The surface this nanobody covers on acidic phospholipase A2 from Deinagkistrodon acutus is a largely hydrophobic patch of methionine, phenylalanine and tryptophan side chains, bordered by an aspartate and an arginine.

Target sequence: SLIQFETLIMKVVKKSGMFWYSAYGCYCGWGGHGRPQDATDRCCFVHDCCYGKVTGCDPKMDSYTYSEENGDIVCGGDDPCKREICECDRVAAVCFRDNLDTYNSDTYWRYPTKNCQEEPDPC

Starting nanobody: QLQLVESGGGLVQAGGSMRLSCAASRNISNYLVGWHRQAPGKQRELVAKILSGLTSYADSVKGRFTISRDNTKNTVYLQMNSLKVEDTAVYYCAAIGFFSGEDYWGQGTQVTVSS

Modelled complex:
């Protein structure tokens, strides 16, 4: 679920996902178009692609099962679709953490839609 | 619909202070609200943003500007101190709803800093 994604970002990145990732670049937040602008934006592009492959459950509304092991998120539960959602979210949170060194809200926060008009990469 | 109205802009001398207000037409306590500015011939840039107790500032304004919120008045403020000519711009208030994803902008208020 979207609330669980916020929780995973808080656990892995130690930052609020809503505050830092809800309107970043061309892909972080609601919607998505164009070419990813930096490494953080590419995390969001890949995450959007990952959600697009999920069928049979709702990434925003359906709750998944996970645990924490040695500081890592481990996806579980009996439902393969919900496990897929969890993996999408886990990978994105790790991707955000790993790219904090180039995160630049001065440039990419609420990035203008006119700059997101390039032909997007394929998922 | 959410309407955002900026006020408090005008002319001020360098080194002076000014406070901008962004009045919302309804409760915005769960919205991420930010101030952006656009100088002539330049791209719009983030100045500051606030969500609950979290705040963030552009490097160019750190230590001089303070963003704050009064939820009883549905208003977000930008206190601007030690103003520089480079701060001259139209200042825009913007808000994002967490669950809705809706994106709202105000009409802007002009700030002019003279030397």
């Amino acid at each position: 679920s979207l609330i669980q994604f916020e929780t995973l970002i808080m656990k892995v990145v130690k930052k609020s996902g809503m505050f830092w990732y809800s309107a970043y670049g061309c892909y972080c937040g609601w919607g998505g178009h164009g070419r990813p602008q930096d490494a953080t934006d590419r995390c969001c592009f890949v995450h959007d692609c990952c959600y697009g492959k999920v069928t049979g459950c709702d990434p925003k509304m359906d709750s998944y099962t996970y645990s924490e092991e040695n500081g890592d998120i481990v996806c579980g539960g009996d439902d393969p679709c919900k496990r897929e959602i969890c993996e999408c979210d886990r990978v994105a949170a790790v991707c955000f953490r790993d790219n904090l060194d180039t995160y630049n809200s001065d440039t990419y926060w609420r990035y203008p839609t006119k700059n997101c008009q390039e032909e997007p990469d394929p998922c | 619909q959410l309407q955002l109205v900026e006020s408090g802009g005008g002319l001020v001398q360098a080194g002076g202070s000014m406070r901008l207000s962004c009045a919302a037409s309804r409760n915005i306590s769960n919205y991420l609200v930010g101030w952006h500015r656009q100088a002539p011939g330049k791209q719009r840039e983030l100045v500051a943003k606030i969500l609950s107790g979290l705040t963030s500032y552009a490097d160019s304004v750190k230590g001089r500007f303070t963003i704050s919120r009064d939820n009883t008045k549905n208003t977000v403020y930008l206190q601007m101190n030690s103003l520089k000519v480079e701060d001259t711009a139209v200042y825009y208030c913007a808000a994002i709803g967490f669950f809705s994803g809706e994106d709202y902008w105000g009409q802007g208020t002009q700030v002019t800093v003279s030397s």

All structures and outcomes here are computed predictions, with no measured affinities behind them. Numbering runs sequentially along each chain and follows no antibody scheme.

At the start, binder L32, K49, L51, L54 and S56 gather around target F19. Binder H36, A94, I96 and W105 surround target R110, which forms a salt bridge with binder D103. Each mutant is made from, and compared with, the best design so far, called the parent.

K49W/L51V changes two CDR2 residues. K49 hydrogen-bonds to the backbone of target F19 and lies against F19, W20 and W109, while L51 touches target M18 and F19. The mutant is predicted to bind far less avidly than the parent. It has no reliably modelled pose, so its contacts cannot be read. Losing the lysine's hydrogen bond may matter, though the substitutions cannot be separated.

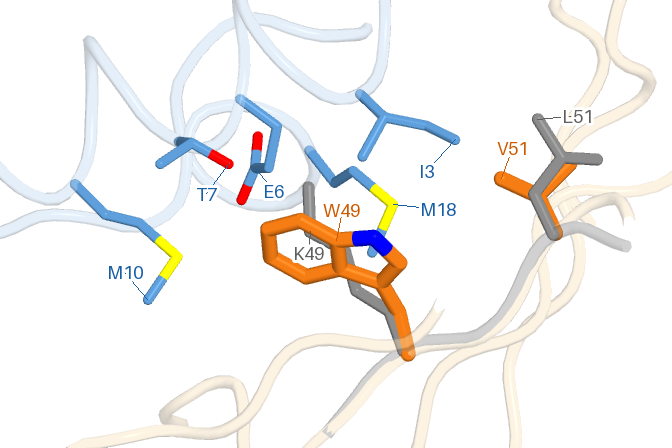
K49W/L51V near target I3, E6 and M18, with the old binder laid onto the new pose, old side chains gray, new ones orange and target residues blue. In every panel, a dashed line is a polar contact in that particular model; a bond that most other predictions lack is treated as absent in the text.

In L32S/A95Y/D103E, the original L32 touches target M18, F19 and W109, A95 grazes target R110, and D103 pairs with that arginine. As a result of these substitutions, much predicted affinity is lost. No dependable pose emerges. Serine removes hydrophobic surface, and the two larger residues may crowd the arginine.

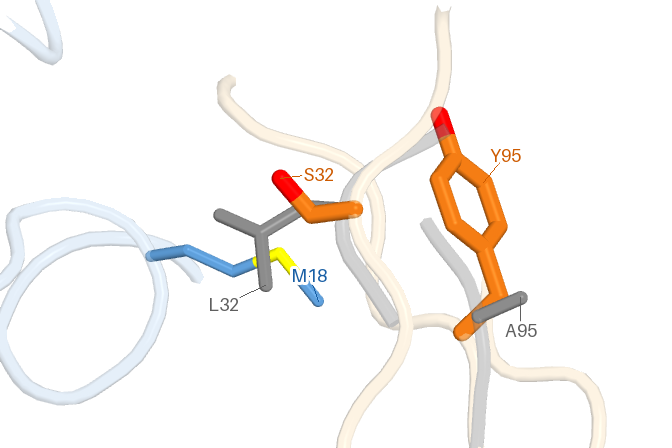
L32S and A95Y with target M18, the old binder overlaid on the new pose.

K49V/A94W replaces the lysine bonded to target F19 and a small residue beside target R110. Judged against the parent, it confers greatly diminished predicted binding. The nanobody sits differently, with V49 on target I3 and W94 on target T7 and K11, suggesting that the original arrangement cannot accommodate the pair.

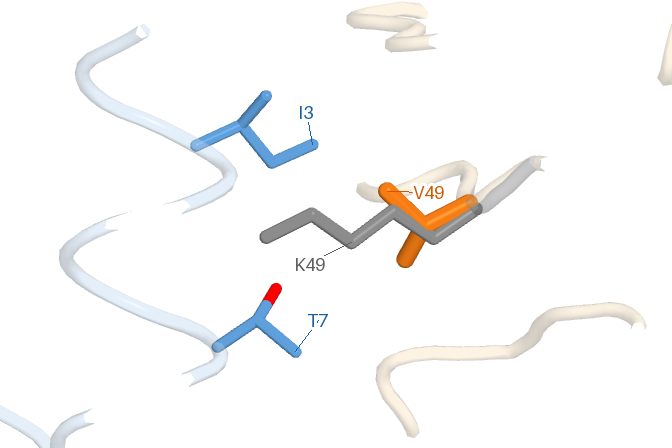
K49V with target I3 and T7, the old binder overlaid on the new pose.

S56D/F98V/G101P alters S56, which rests on target F19 and W20, F98, on target M18, and G101, which brushes target W30. For predicted binding, the set is beneficial, and it becomes the parent. D56 keeps its packing and adds a hydrogen bond to target S105, V98 still meets M18, and P101 settles against W30. Binder L32 leaves target M18, and binder F99 leaves target I3. The new bond and a stiffer CDR3 could both contribute.

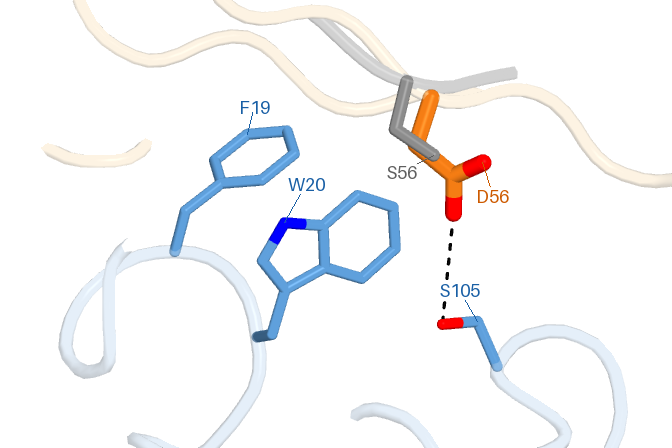
S56D with target F19, W20 and S105.

L32V/G97R shortens the CDR1 residue on target F19 and W109 and replaces a glycine that skims target M18. The mutant is expected to bind more avidly than the parent and is carried forward. V32 keeps both aromatic partners, R97 makes no lasting contact, and binder F99 gains target L2. Either substitution may help indirectly, by letting CDR3 seat better.

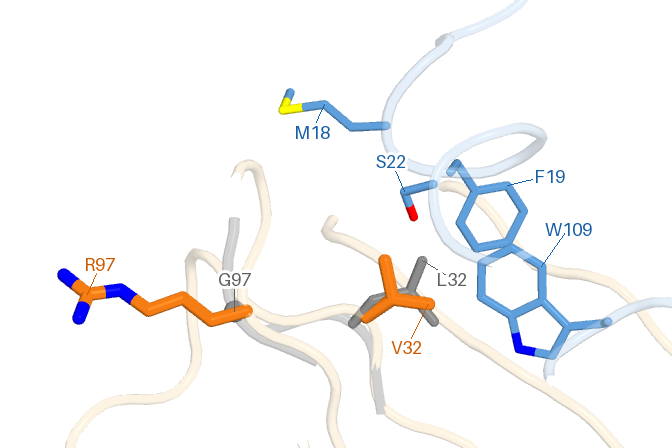
L32V/G97R with target M18, F19, S22 and W109.

S29G/I96L changes S29, which has no stable contact, and I96, which leans on target R110. Predicted affinity is essentially neither gained nor lost, and the parent stays. L96 turns to target S22, A23 and W109, while binder H36 loses R110, so the exchange may roughly balance.

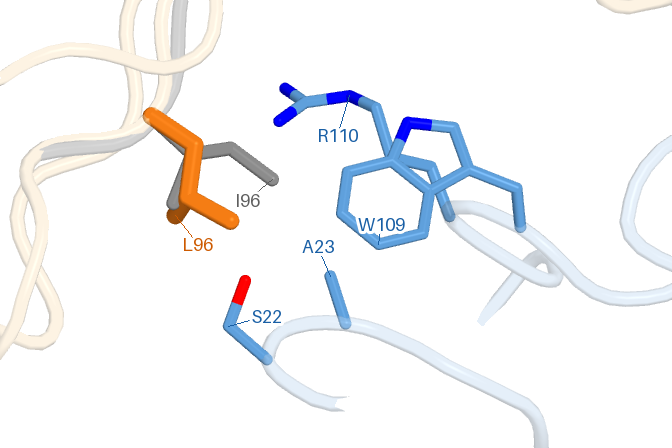
I96L with target S22, A23, W109 and R110.

N30D/G53D/I96L/R97E again replaces the isoleucine on target R110, along with three residues lacking steady contacts. Relative to the parent, it confers diminished predicted binding. L96 meets target S22 and W109, and the new acids find no partner. Binder H36 and L46 lose target R110 and S105, respectively. Added negative charge may be unwelcome near an acidic target.

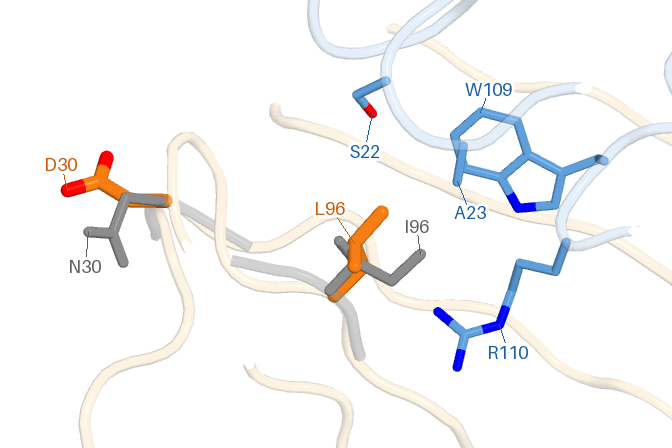
I96L and N30D with target S22, A23, W109 and R110.

V32L/D56S/R97V/P101R affects V32 on target F19 and W109, D56 with its bond to target S105, the unengaged R97, and P101 on target W30. For modelled binding, the combination is very harmful. L32 and S56 keep their aromatic neighbours, V97 grazes W30, and R101 bonds to its backbone. However, the S105 bond disappears, as do binder D59's backbone bond to target D106 and F99's contact with target L2. Those losses probably outweigh the additions.

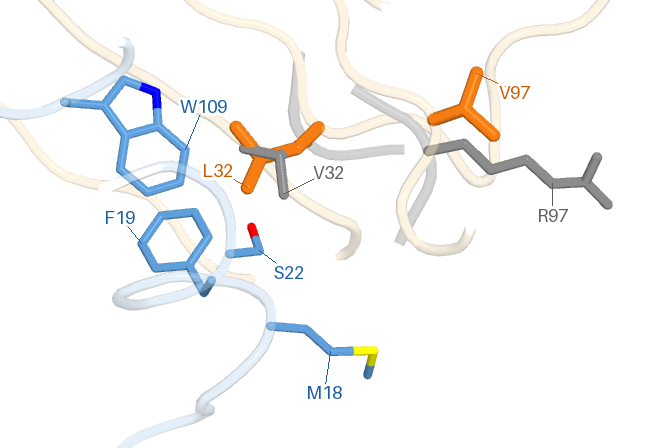
V32L and R97V with target M18, F19, S22 and W109.

In S52Y/G53D/T55I/I96L, S52 and G53 have no steady partners, T55 brushes target F19, and I96 rests on target R110. The mutant is predicted to bind slightly more avidly and becomes the parent. L96 moves to target S22 and W109, while the CDR2 substitutions add no contacts. The contacts do not explain this small gain, since leucine makes a similar move in mutants that do not improve.

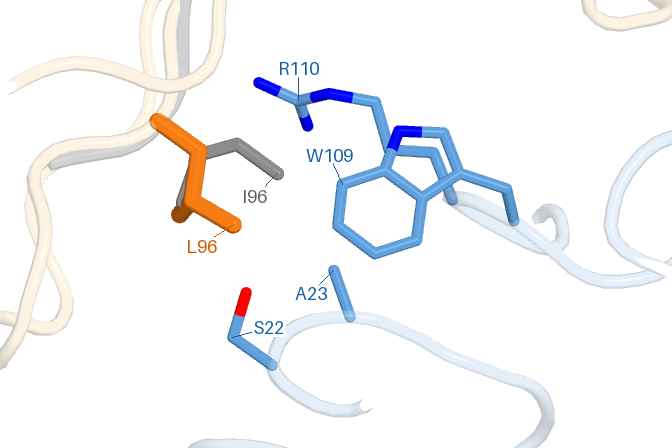
I96L beside target S22, A23, W109 and R110.

V32L/L54I/V98F/E102Q changes V32 and L54, both on target F19, V98 on target M18, and the unengaged E102. As a result, predicted affinity is lost. I54 and F98 keep the same partners and Q102 has none. Binder residues 32, 51 and 96 now also reach M18, but A94, L96 and F99 lose target R110, S22 and E6, respectively. Extra bulk around the methionine may displace CDR3.

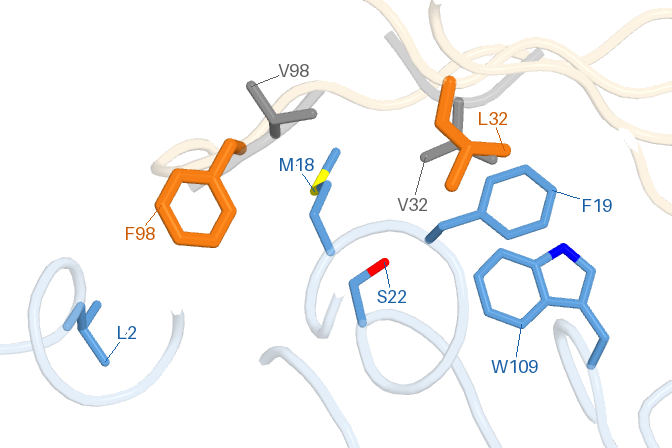
V32L and V98F with target M18, F19 and W109.

L51I/L96S/S100I replaces L51 on target F19, L96 on target S22 and W109, and S100, whose backbone bonds to target W30. Judged against the parent, it confers sharply diminished predicted binding. I51 stays on F19 and S96 hydrogen-bonds to target R110, but I100 only grazes W30. Binder Q43 and D59 also lose their bonds to target N115 and D106. The new polar contact apparently cannot repay these losses.

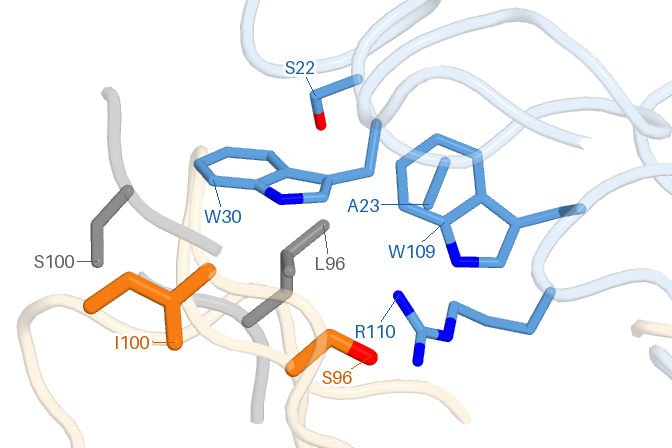
L96S and S100I with target S22, W30, W109 and R110.

V32L/K49F/V98F alters V32 and K49, both against target F19 and W109, and V98 on target M18. For predicted binding, it is severely harmful, and no trustworthy pose remains. Like tryptophan and valine, phenylalanine cannot reproduce the lysine's flexible reach to the F19 backbone, which may explain part of the drop.

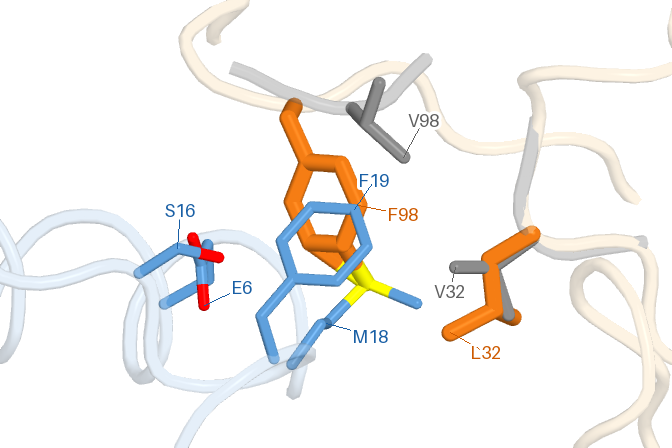
V98F and V32L with target E6, S16, M18 and F19, the old binder overlaid on the new pose.

L54D/Y57K puts charges in place of L54, on target F19, and Y57, which skims target D106. The mutant is expected to bind much as the parent does and is not kept. Both new residues retain those contacts, though binder Q43 loses its bond to target N115. Position 54 seems not to require a hydrophobic side chain.

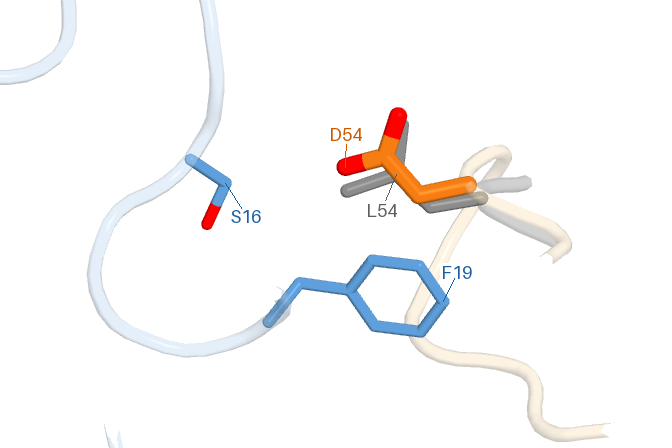
L54D with target S16 and F19.

F99M/S100V/P101L rewrites the part of CDR3 where F99 spans target L2, I3, E6 and M18, and S100 and P101 hold target W30. With these substitutions, modelled affinity is lost. M99 reaches only M18, V100 loses the backbone bond, and L101 remains on W30. The aromatic ring probably covers this patch better than methionine, and removing proline may loosen the loop.

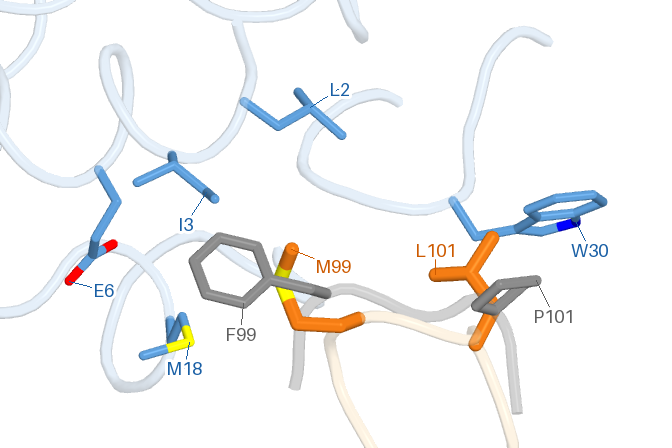
F99M and P101L with target L2, I3, E6, M18 and W30.

V32W/L96I changes two neighbours of target W109, with V32 also touching target F19 and L96 target S22. Compared with the parent, it confers much weaker predicted binding. W32 adds target M18 and I96 returns to target R110, while binder H36 loses R110 and the Q43 and D59 hydrogen bonds break. Tryptophan's bulk is the likelier cause, since isoleucine serves at 96 in earlier parents.

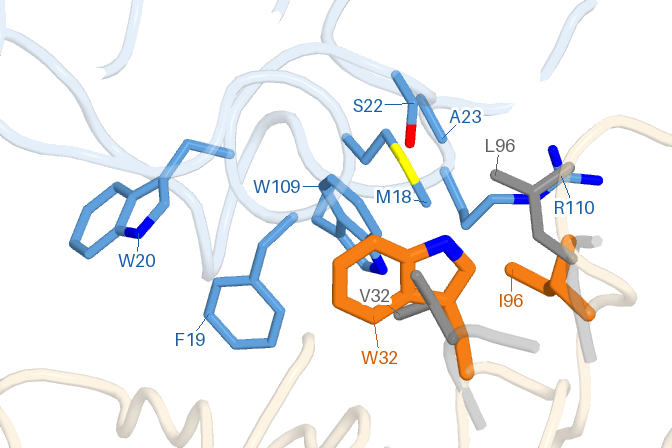
V32W/L96I with target M18, F19, S22, W109 and R110.

V32I/Y52G/D56Y/E102D replaces V32 on target F19 and W109, D56 on target F19, W20 and S105, and two residues without stable contacts. For computed binding, the set is very harmful. I32 keeps its partners, G52 and D102 have none, and Y56 hydrogen-bonds to target D106 instead of S105. The Q43 and D59 bonds vanish, and binder A94 leaves target R110. Larger residues at 32 and 56 may shift the whole binder.

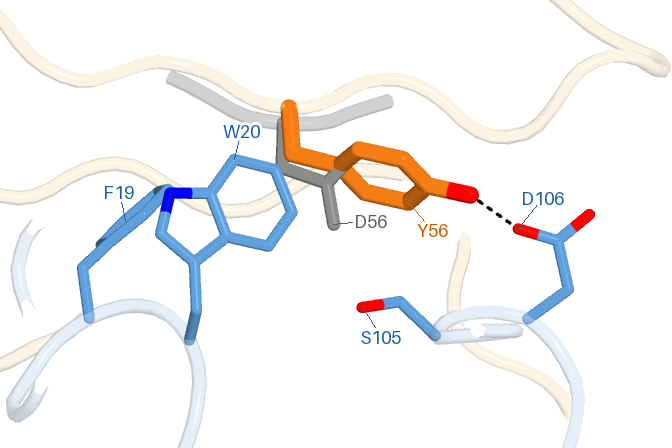
D56Y with target F19, W20, S105 and D106.

The best design overall carries L32V/S52Y/G53D/T55I/S56D/I96L/G97R/F98V/G101P. It is predicted to bind far better than the starting nanobody, with a confidently modelled interface.

Final sequence: QLQLVESGGGLVQAGGSMRLSCAASRNISNYVVGWHRQAPGKQRELVAKILYDLIDYADSVKGRFTISRDNTKNTVYLQMNSLKVEDTAVYYCAALRVFSPEDYWGQGTQVTVSS

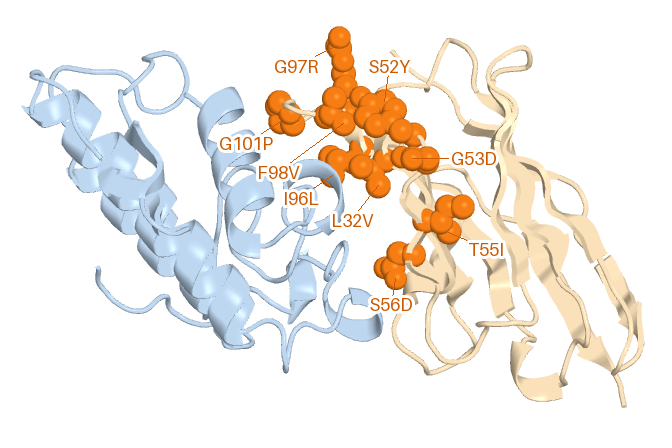
The final complex, with the target pale blue, the binder pale orange and side chains that differ from the start as orange spheres.

The predictions favor a binder that encloses target F19 and W109 without crowding them: lysine at 49 to bond to the F19 backbone, a compact valine at 32, an aliphatic residue at 51, and aspartate at 56 to reach target S105. Around target R110, they favor keeping binder H36, W105, the alanines at 94 and 95, and the D103 salt bridge. In CDR3 they favor leucine or isoleucine at 96, valine at 98 against target M18, phenylalanine at 99 against the target's N-terminal helix, and serine and proline at 100 and 101 beside target W30.

Binder positions 54 and 57 appear tolerant. Replacing K49, enlarging 32, 56, 94 or 95, and adding several acidic residues at once all accompany weaker predicted binding. Because every mutant combines substitutions, each single-position preference remains an inference.